# Reading a minibinder interface on a DUF306 protein

The target is a DUF306 domain-containing protein from Branchiibius, possibly just one domain of it: MRMVAVVALAATALAGCGSSSSSPSTATGTALTSLSDLNGKSFVSTSVKGHDLVSGTAITLKVTDGSLSLNGGCNMINGAATVSDGVLKFTGHPIQTMMSCGDEKDAQDKWLTETFMTGVSPTISGDVMTLTHGDLTIVMGPGSAAASSK

The starting design is a 91-residue minibinder: DDFDKVFTFESLAPPIGEEDSEEEYEYYVLALYYKDSNTLKVFASSDEENTYEDNEKFPKPIQEGIKERLKKLGIPENVKIKYEKVRLRYV

Co-folded model of the target and the binder:
Amino acid sequence: MRMVAVVALAATALAGCGSSSSSPSTATGTALTSLSDLNGKSFVSTSVKGHDLVSGTAITLKVTDGSLSLNGGCNMINGAATVSDGVLKFTGHPIQTMMSCGDEKDAQDKWLTETFMTGVSPTISGDVMTLTHGDLTIVMGPGSAAASSK
Amino acid sequence: DDFDKVFTFESLAPPIGEEDSEEEYEYYVLALYYKDSNTLKVFASSDEENTYEDNEKFPKPIQEGIKERLKKLGIPENVKIKYEKVRLRYV
Repeated sequence: MRMVAVVALAATALAGCGSSSSSPSTATGTALTSLSDLNGKSFVSTSVKGHDLVSGTAITLKVTDGSLSLNGGCNMINGAATVSDGVLKFTGHPIQTMMSCGDEKDAQDKWLTETFMTGVSPTISGDVMTLTHGDLTIVMGPGSAAASSK
Repeated sequence: DDFDKVFTFESLAPPIGEEDSEEEYEYYVLALYYKDSNTLKVFASSDEENTYEDNEKFPKPIQEGIKERLKKLGIPENVKIKYEKVRLRYV
């Protein structure tokens, strides 16, 4: 009787939905595929869009043997992490120091943990790493390259 | 915070300040090494610990765990160790 040829409809129509809704973000560079490529490297944020950092603070990020270390101006946050399908994130619950630095910095510690528990997509161009998730863009330059800053 | 190396470990040890105790607490340890000052900042907490004493050394199992990591990571044995009174928590 009536063909369920209707079937062919939905599938094909959606296939053409160029849905790589790549944010117009200018994340230039090569997608990071392995956490080990960051081993022994340190980064400091130079620009954050989509979130307001506490004035006078920056995000520091370090990777050591599969461990991700973060600081947003108050506590140290450290945990096991991976890059899986282009997403850098903690693989479990990180450990945090419990200093009290005031409400704004305490909230920044929480935001930082949640951001990297959710995960971010890293790209690298030269010594600049760009981390993206939705409207969030974190541009990171090289941290102190273990050079004696004193 | 510009540390050069970080390590963590867990250790069963007597309560801080009660080295002869037969009780054992589970400690979480976080250490940050600063090359420029040759300093190791050490944080350690146990969920079971209710007190924190000034000037107390960590129990031997924690001291040994630290020494092992110093060697593994090539941190000088003459590092100045500073025990921080700030607690740790999994978040």

The site has two parts. In one, binder residues Arg87, Arg89 and Val91 make backbone hydrogen bonds with the target's Met98, Gln96 and Pro94, pairing the chains like neighboring strands of a sheet. In the other, the binder's Phe3, Leu30 and Leu32 gather around target Met76, while its Asp2 forms a salt bridge with target Lys62.

Every structure and outcome here is computed, with no binding experiment behind it. Each candidate is compared with the template, meaning the best design so far.

## Along the paired strands

Following L88F, the binder is predicted to hold the target far less tightly. Leu88 sits in the binder's pairing strand and rests against target Ile95 and Thr97. With phenylalanine there, no reliable bound arrangement emerges, so there are no new contacts to read. One plausible inference is that a rigid ring is too bulky for this space. The starting design remains the template.

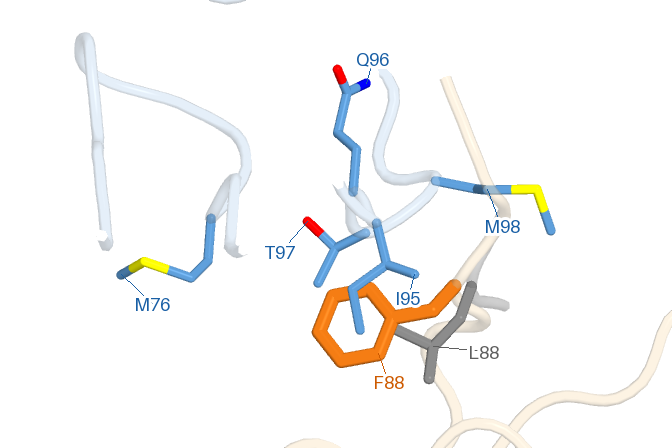
L88F beside target Met76 and Ile95 through Met98, with the old side chain gray, the new one orange and target residues blue. Each close-up shows one of several predicted models, with close polar atoms joined by dashes; only those that persist from model to model count as bonds in the text.

With T8S, the modelled interface is likely about as good as the template's. Thr8, in the binder's first strand, only grazes target Asn78 and Ile95. Serine gives up a methyl group and makes a hydrogen bond to Asn78. That bond brings no clear benefit, perhaps because water serves these polar groups equally well, and the change is not kept.

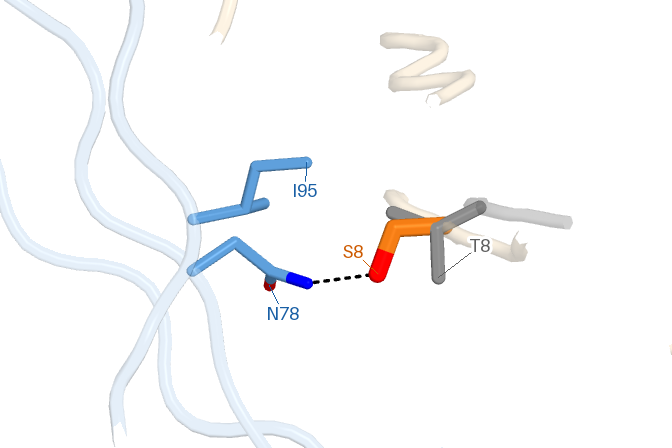
T8S with target Asn78 and Ile95.

Once D1H/V91H is introduced, binding is expected to stay level with the template. Both changes fall at the binder's chain ends. Asp1 brushes target Met76, whereas His1 finds no lasting partner. His91 preserves the valine's backbone bond to target Pro94 and its packing on Pro94 and Thr113, and adds hydrogen bonds involving His93 and Gln96. The binder's Thr8 and Leu30 also settle against target Ile95. The extra contacts yield no net gain, so the template stands.

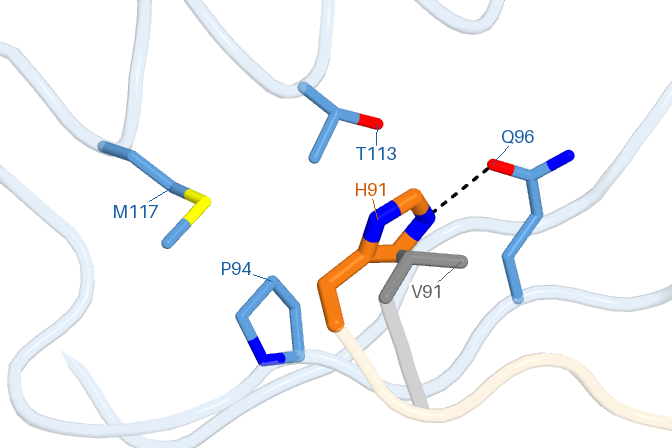
V91H with target Pro94, Gln96, Thr113 and Met117.

In silico, the affinity of Y90V is on par with the template. Tyr90, in the pairing strand, lies against target Ile95, while the smaller valine touches His93 instead. Binder Thr8 picks up Ile95 and binder Val6 meets target Asn78, which may make up for the missing ring. Tyr90 stays.

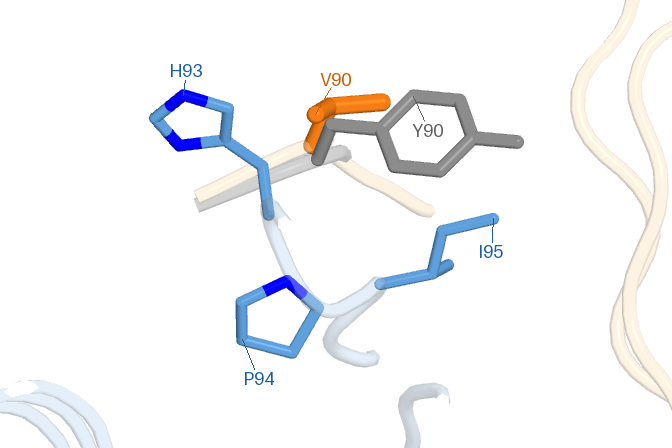
Y90V with target His93, Pro94 and Ile95.

## The loop facing Met99

Predicted binding after Y25R/V86G is sharply reduced. Binder position 25, on the second strand, has no stable contact with the target as either tyrosine or arginine. Val86, in the loop leading into the pairing strand, nestles against target Thr97, Met98 and Met99, and glycine loses all three. That makes V86G the natural suspect, although this pair cannot separate the two effects. Neither change is kept.

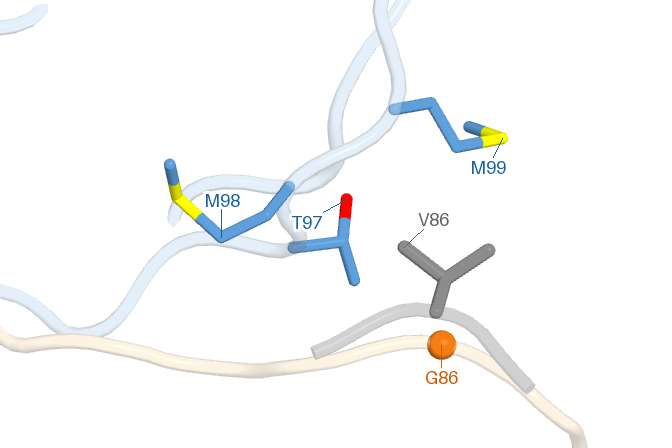
V86G, from the Y25R/V86G candidate, with target Thr97, Met98 and Met99.

For V86G alone, the computed verdict is strongly destabilizing for binding. The same three contacts vanish, and new ones elsewhere, binder Lys5 with target Thr64 and binder Leu73 with target Asp65, do not compensate. The glycine is therefore enough to cause a large drop. It probably both strips away nonpolar packing and loosens the backbone just where the strands begin to pair. The template keeps Val86.

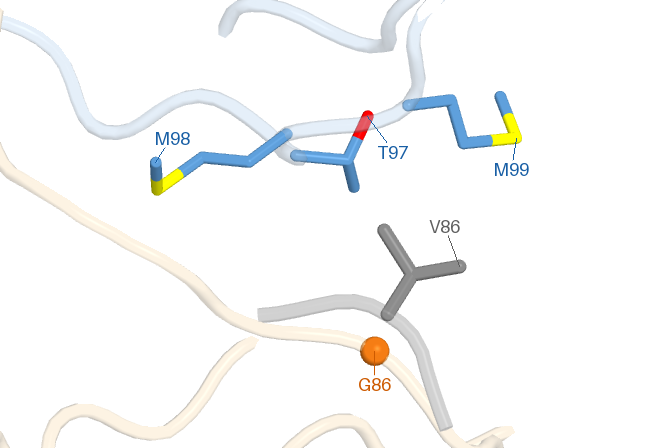
V86G with target Thr97, Met98 and Met99.

## The Met76 patch and the strand beside it

Following F3K/L30F, the binder is predicted to grip the target much more weakly. Phe3, in the binder's opening loop, packs against target Lys62, Ser69 and Met76 and makes a backbone hydrogen bond to Lys62. Lys3 does none of this and merely skims Ser144 and Ala145, suggesting a shifted pose. Phe30 keeps the leucine's contact with Met76 and also reaches target Asn78 and Thr97. A charged side chain seems a poor cover for methionine, but the larger residue at 30 may share the blame. The pair is dropped.

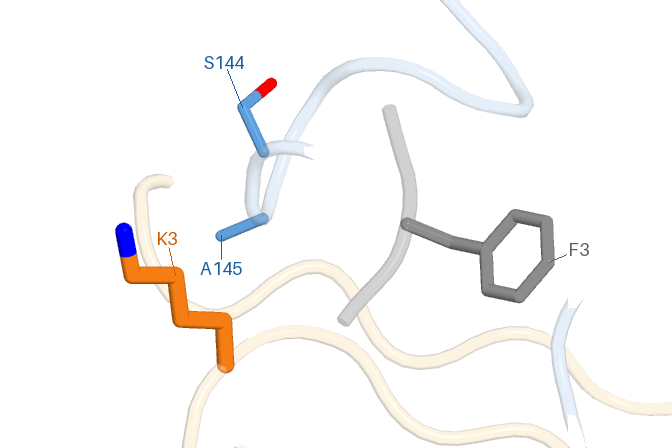
F3K with target Ser144 and Ala145, the old binder laid onto the new pose.

With F3Q/L88M, the modelled interface is likely worse than the template's. Gln3 stays near target Lys62, Ser69 and Met76, but the contacts become faint and the backbone bond is gone. The flexible Met88 retains target Ile95 and Thr97 and adds Gln96, while binder Val86 loses Thr97. Weaker packing at position 3 is a reasonable explanation, though neither change is tested alone. The template is unchanged.

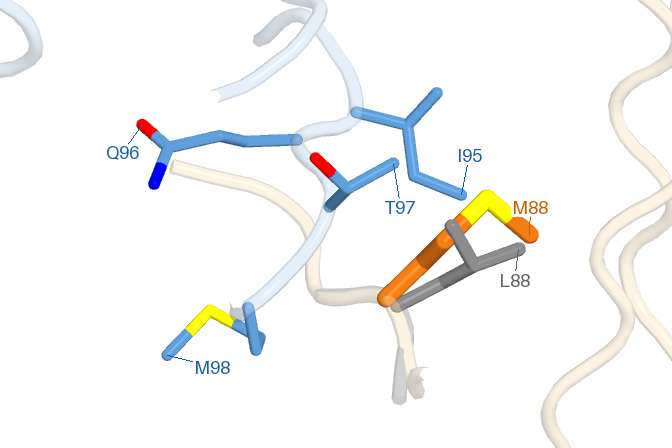
L88M, from the F3Q/L88M candidate, with target Ile95, Gln96, Thr97 and Met98.

Once R89E is made, binding is expected to increase relative to the template. Arginine and glutamate do the same things at this position in the binder's strand: each bonds backbone to backbone with target Gln96 and packs on Met98. The contacts do not explain the gain, though the reversed charge could act over a longer range. R89E is carried forward in the new template.

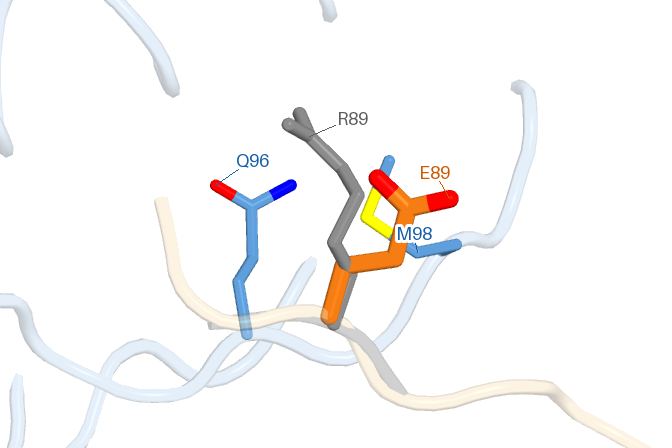
R89E with target Gln96 and Met98.

In silico, the affinity of F3Y/E89G falls far below that of the new template. Tyr3 reproduces the phenylalanine's backbone bond to target Lys62 and its packing on Lys62 and Met76. Gly89 still bonds to target Gln96 but has no side chain to lay on Met98. A new salt bridge between binder Lys72 and target Asp65 does not rescue the candidate. Glycine tends to destabilize strands, making it a likely cause, but the tyrosine's added hydroxyl cannot be cleared. Neither is adopted.

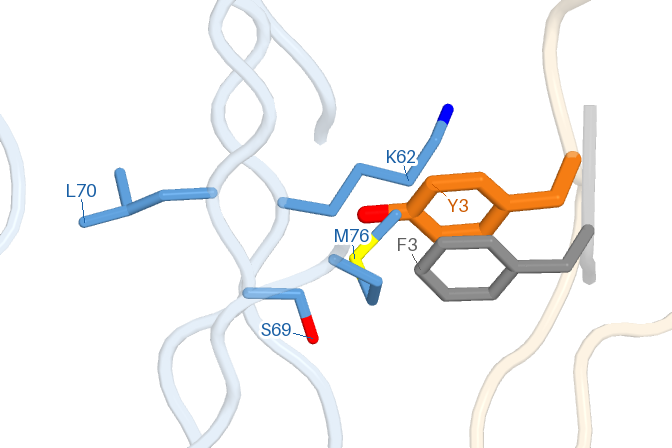
F3Y, from the F3Y/E89G candidate, with target Lys62, Ser69, Leu70 and Met76.

## Side chains around Ile95, Thr97 and Met99

Predicted binding after V86H is reduced. Where the binder's valine touches target Thr97, Met98 and Met99, histidine reaches only Met99. Binder Leu32 gains contact with target Met76, but not to enough effect. Either the ring's shape or its polarity could be the difficulty, and Val86 is retained.

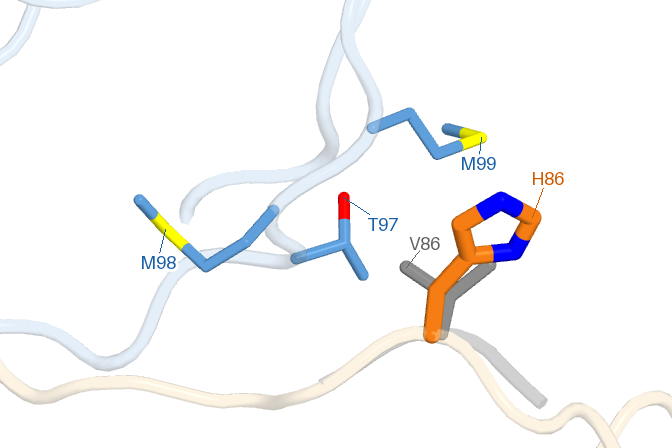
V86H with target Thr97, Met98 and Met99.

For V86F, the computed verdict is destabilizing for binding. Phenylalanine is thoroughly nonpolar, yet it too keeps only target Met99. Taken with the histidine and glycine results, this points to shape: a compact, branched side chain seems to fit where a flat ring cannot, and having no side chain is costlier still. The template stands.

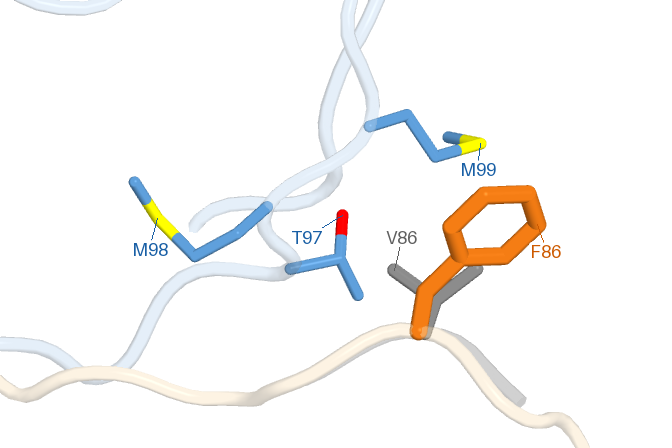
V86F with target Thr97, Met98 and Met99.

Following L88T, the binder is predicted to hold the target about as tightly as the template does. Threonine keeps target Ile95 but not Thr97, which binder Val86 also loses. Target Asn78 trades its contact with binder Leu30 for contacts with Val6 and Thr8. Position 88 appears to tolerate a smaller residue, perhaps helped by threonine's preference for strands. The change is not carried forward.

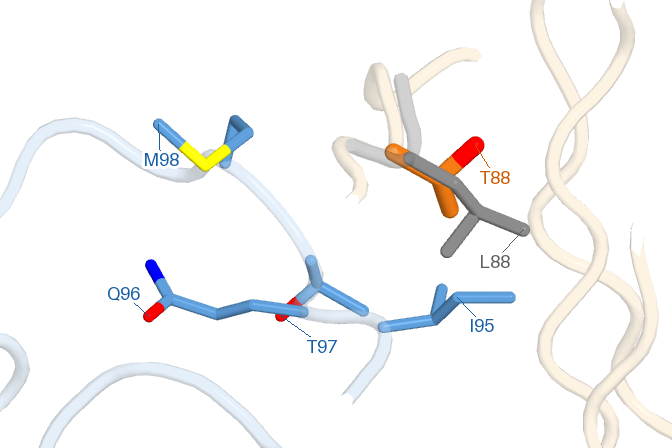
L88T with target Ile95, Gln96, Thr97 and Met98.

With F43W/L88V, the modelled interface is likely better than the template's. Trp43, on the binder's third strand, packs on target Thr97 as the phenylalanine does, while Val88 keeps Ile95 and lets go of Thr97. Nearby, binder Leu30 moves from target Asn78 to Ile95, which binder Tyr28 no longer touches. Binder Arg87 gains packing on target Met98, and Tyr90 on Pro94. A larger ring and a smaller strand residue may complement each other, but neither can take the credit alone. Both join Glu89 in the template.

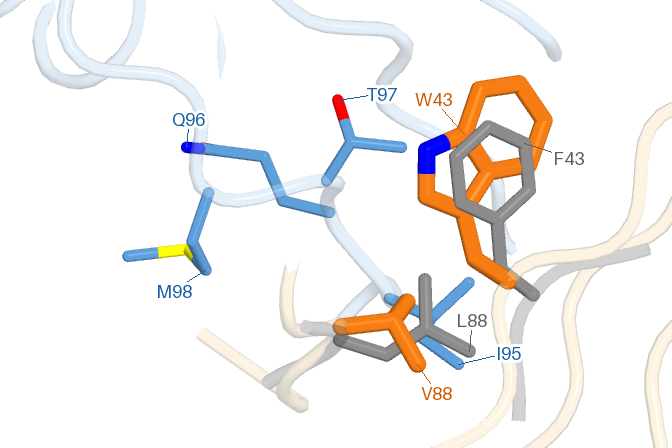
F43W/L88V with target Ile95, Gln96, Thr97 and Met98.

Once L32I/V86H is introduced, binding is expected to decrease relative to this template. Ile32, on the binder's second strand, meets target Met76 just as leucine does. Val86 here contacts target Met98 and Met99, and histidine again keeps only Met99. This echoes V86H alone, so the histidine is the likelier cause, with the effect of L32I unresolved. The pair is not kept.

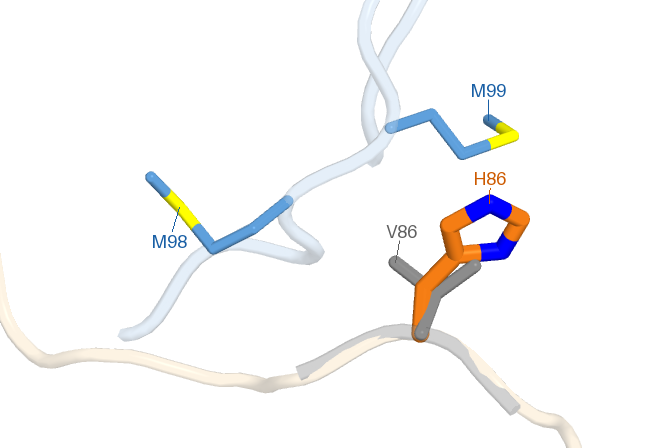
V86H, from the L32I/V86H candidate, with target Met98 and Met99.

## What this target wants

The best design overall carries F43W/L88V/R89E, has a confidently modelled interface and is predicted to bind better than the start: DDFDKVFTFESLAPPIGEEDSEEEYEYYVLALYYKDSNTLKVWASSDEENTYEDNEKFPKPIQEGIKERLKKLGIPENVKIKYEKVRVEYV

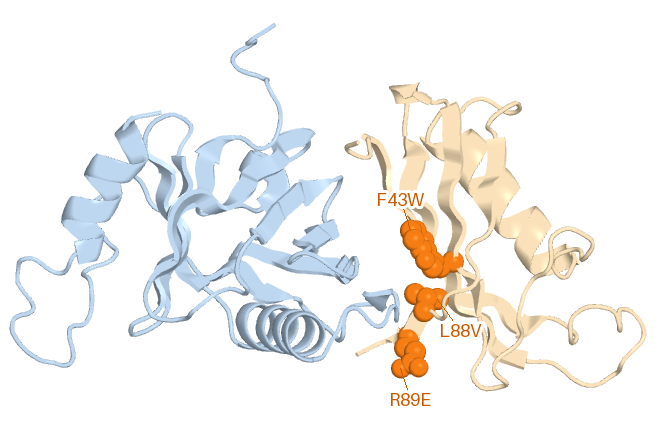
The final complex, with the target pale blue, the binder pale orange and the side chains that differ from the start as orange spheres.

The predictions favor a binder strand that pairs with the target from Pro94 to Met98, through the backbone of binder positions 87, 89 and 91. They favor compact valine at 86 against the two methionines, and glutamate over arginine at 89. Position 88 does well with a modest side chain on Ile95, best as valine together with Trp43 on Thr97. At the other patch, the favored designs keep Phe3, Leu30 and Leu32 around target Met76, with Asp2 paired to Lys62.

The predictions argue against glycine or a ring at 86 and against phenylalanine at 88. Replacing Phe3 or putting glycine at 89 also looks risky, though those changes appear only in pairs. Extra hydrogen bonds from binder positions 8 and 91 bring no predicted gain, so on this surface a close fit seems to matter more than added polar contacts.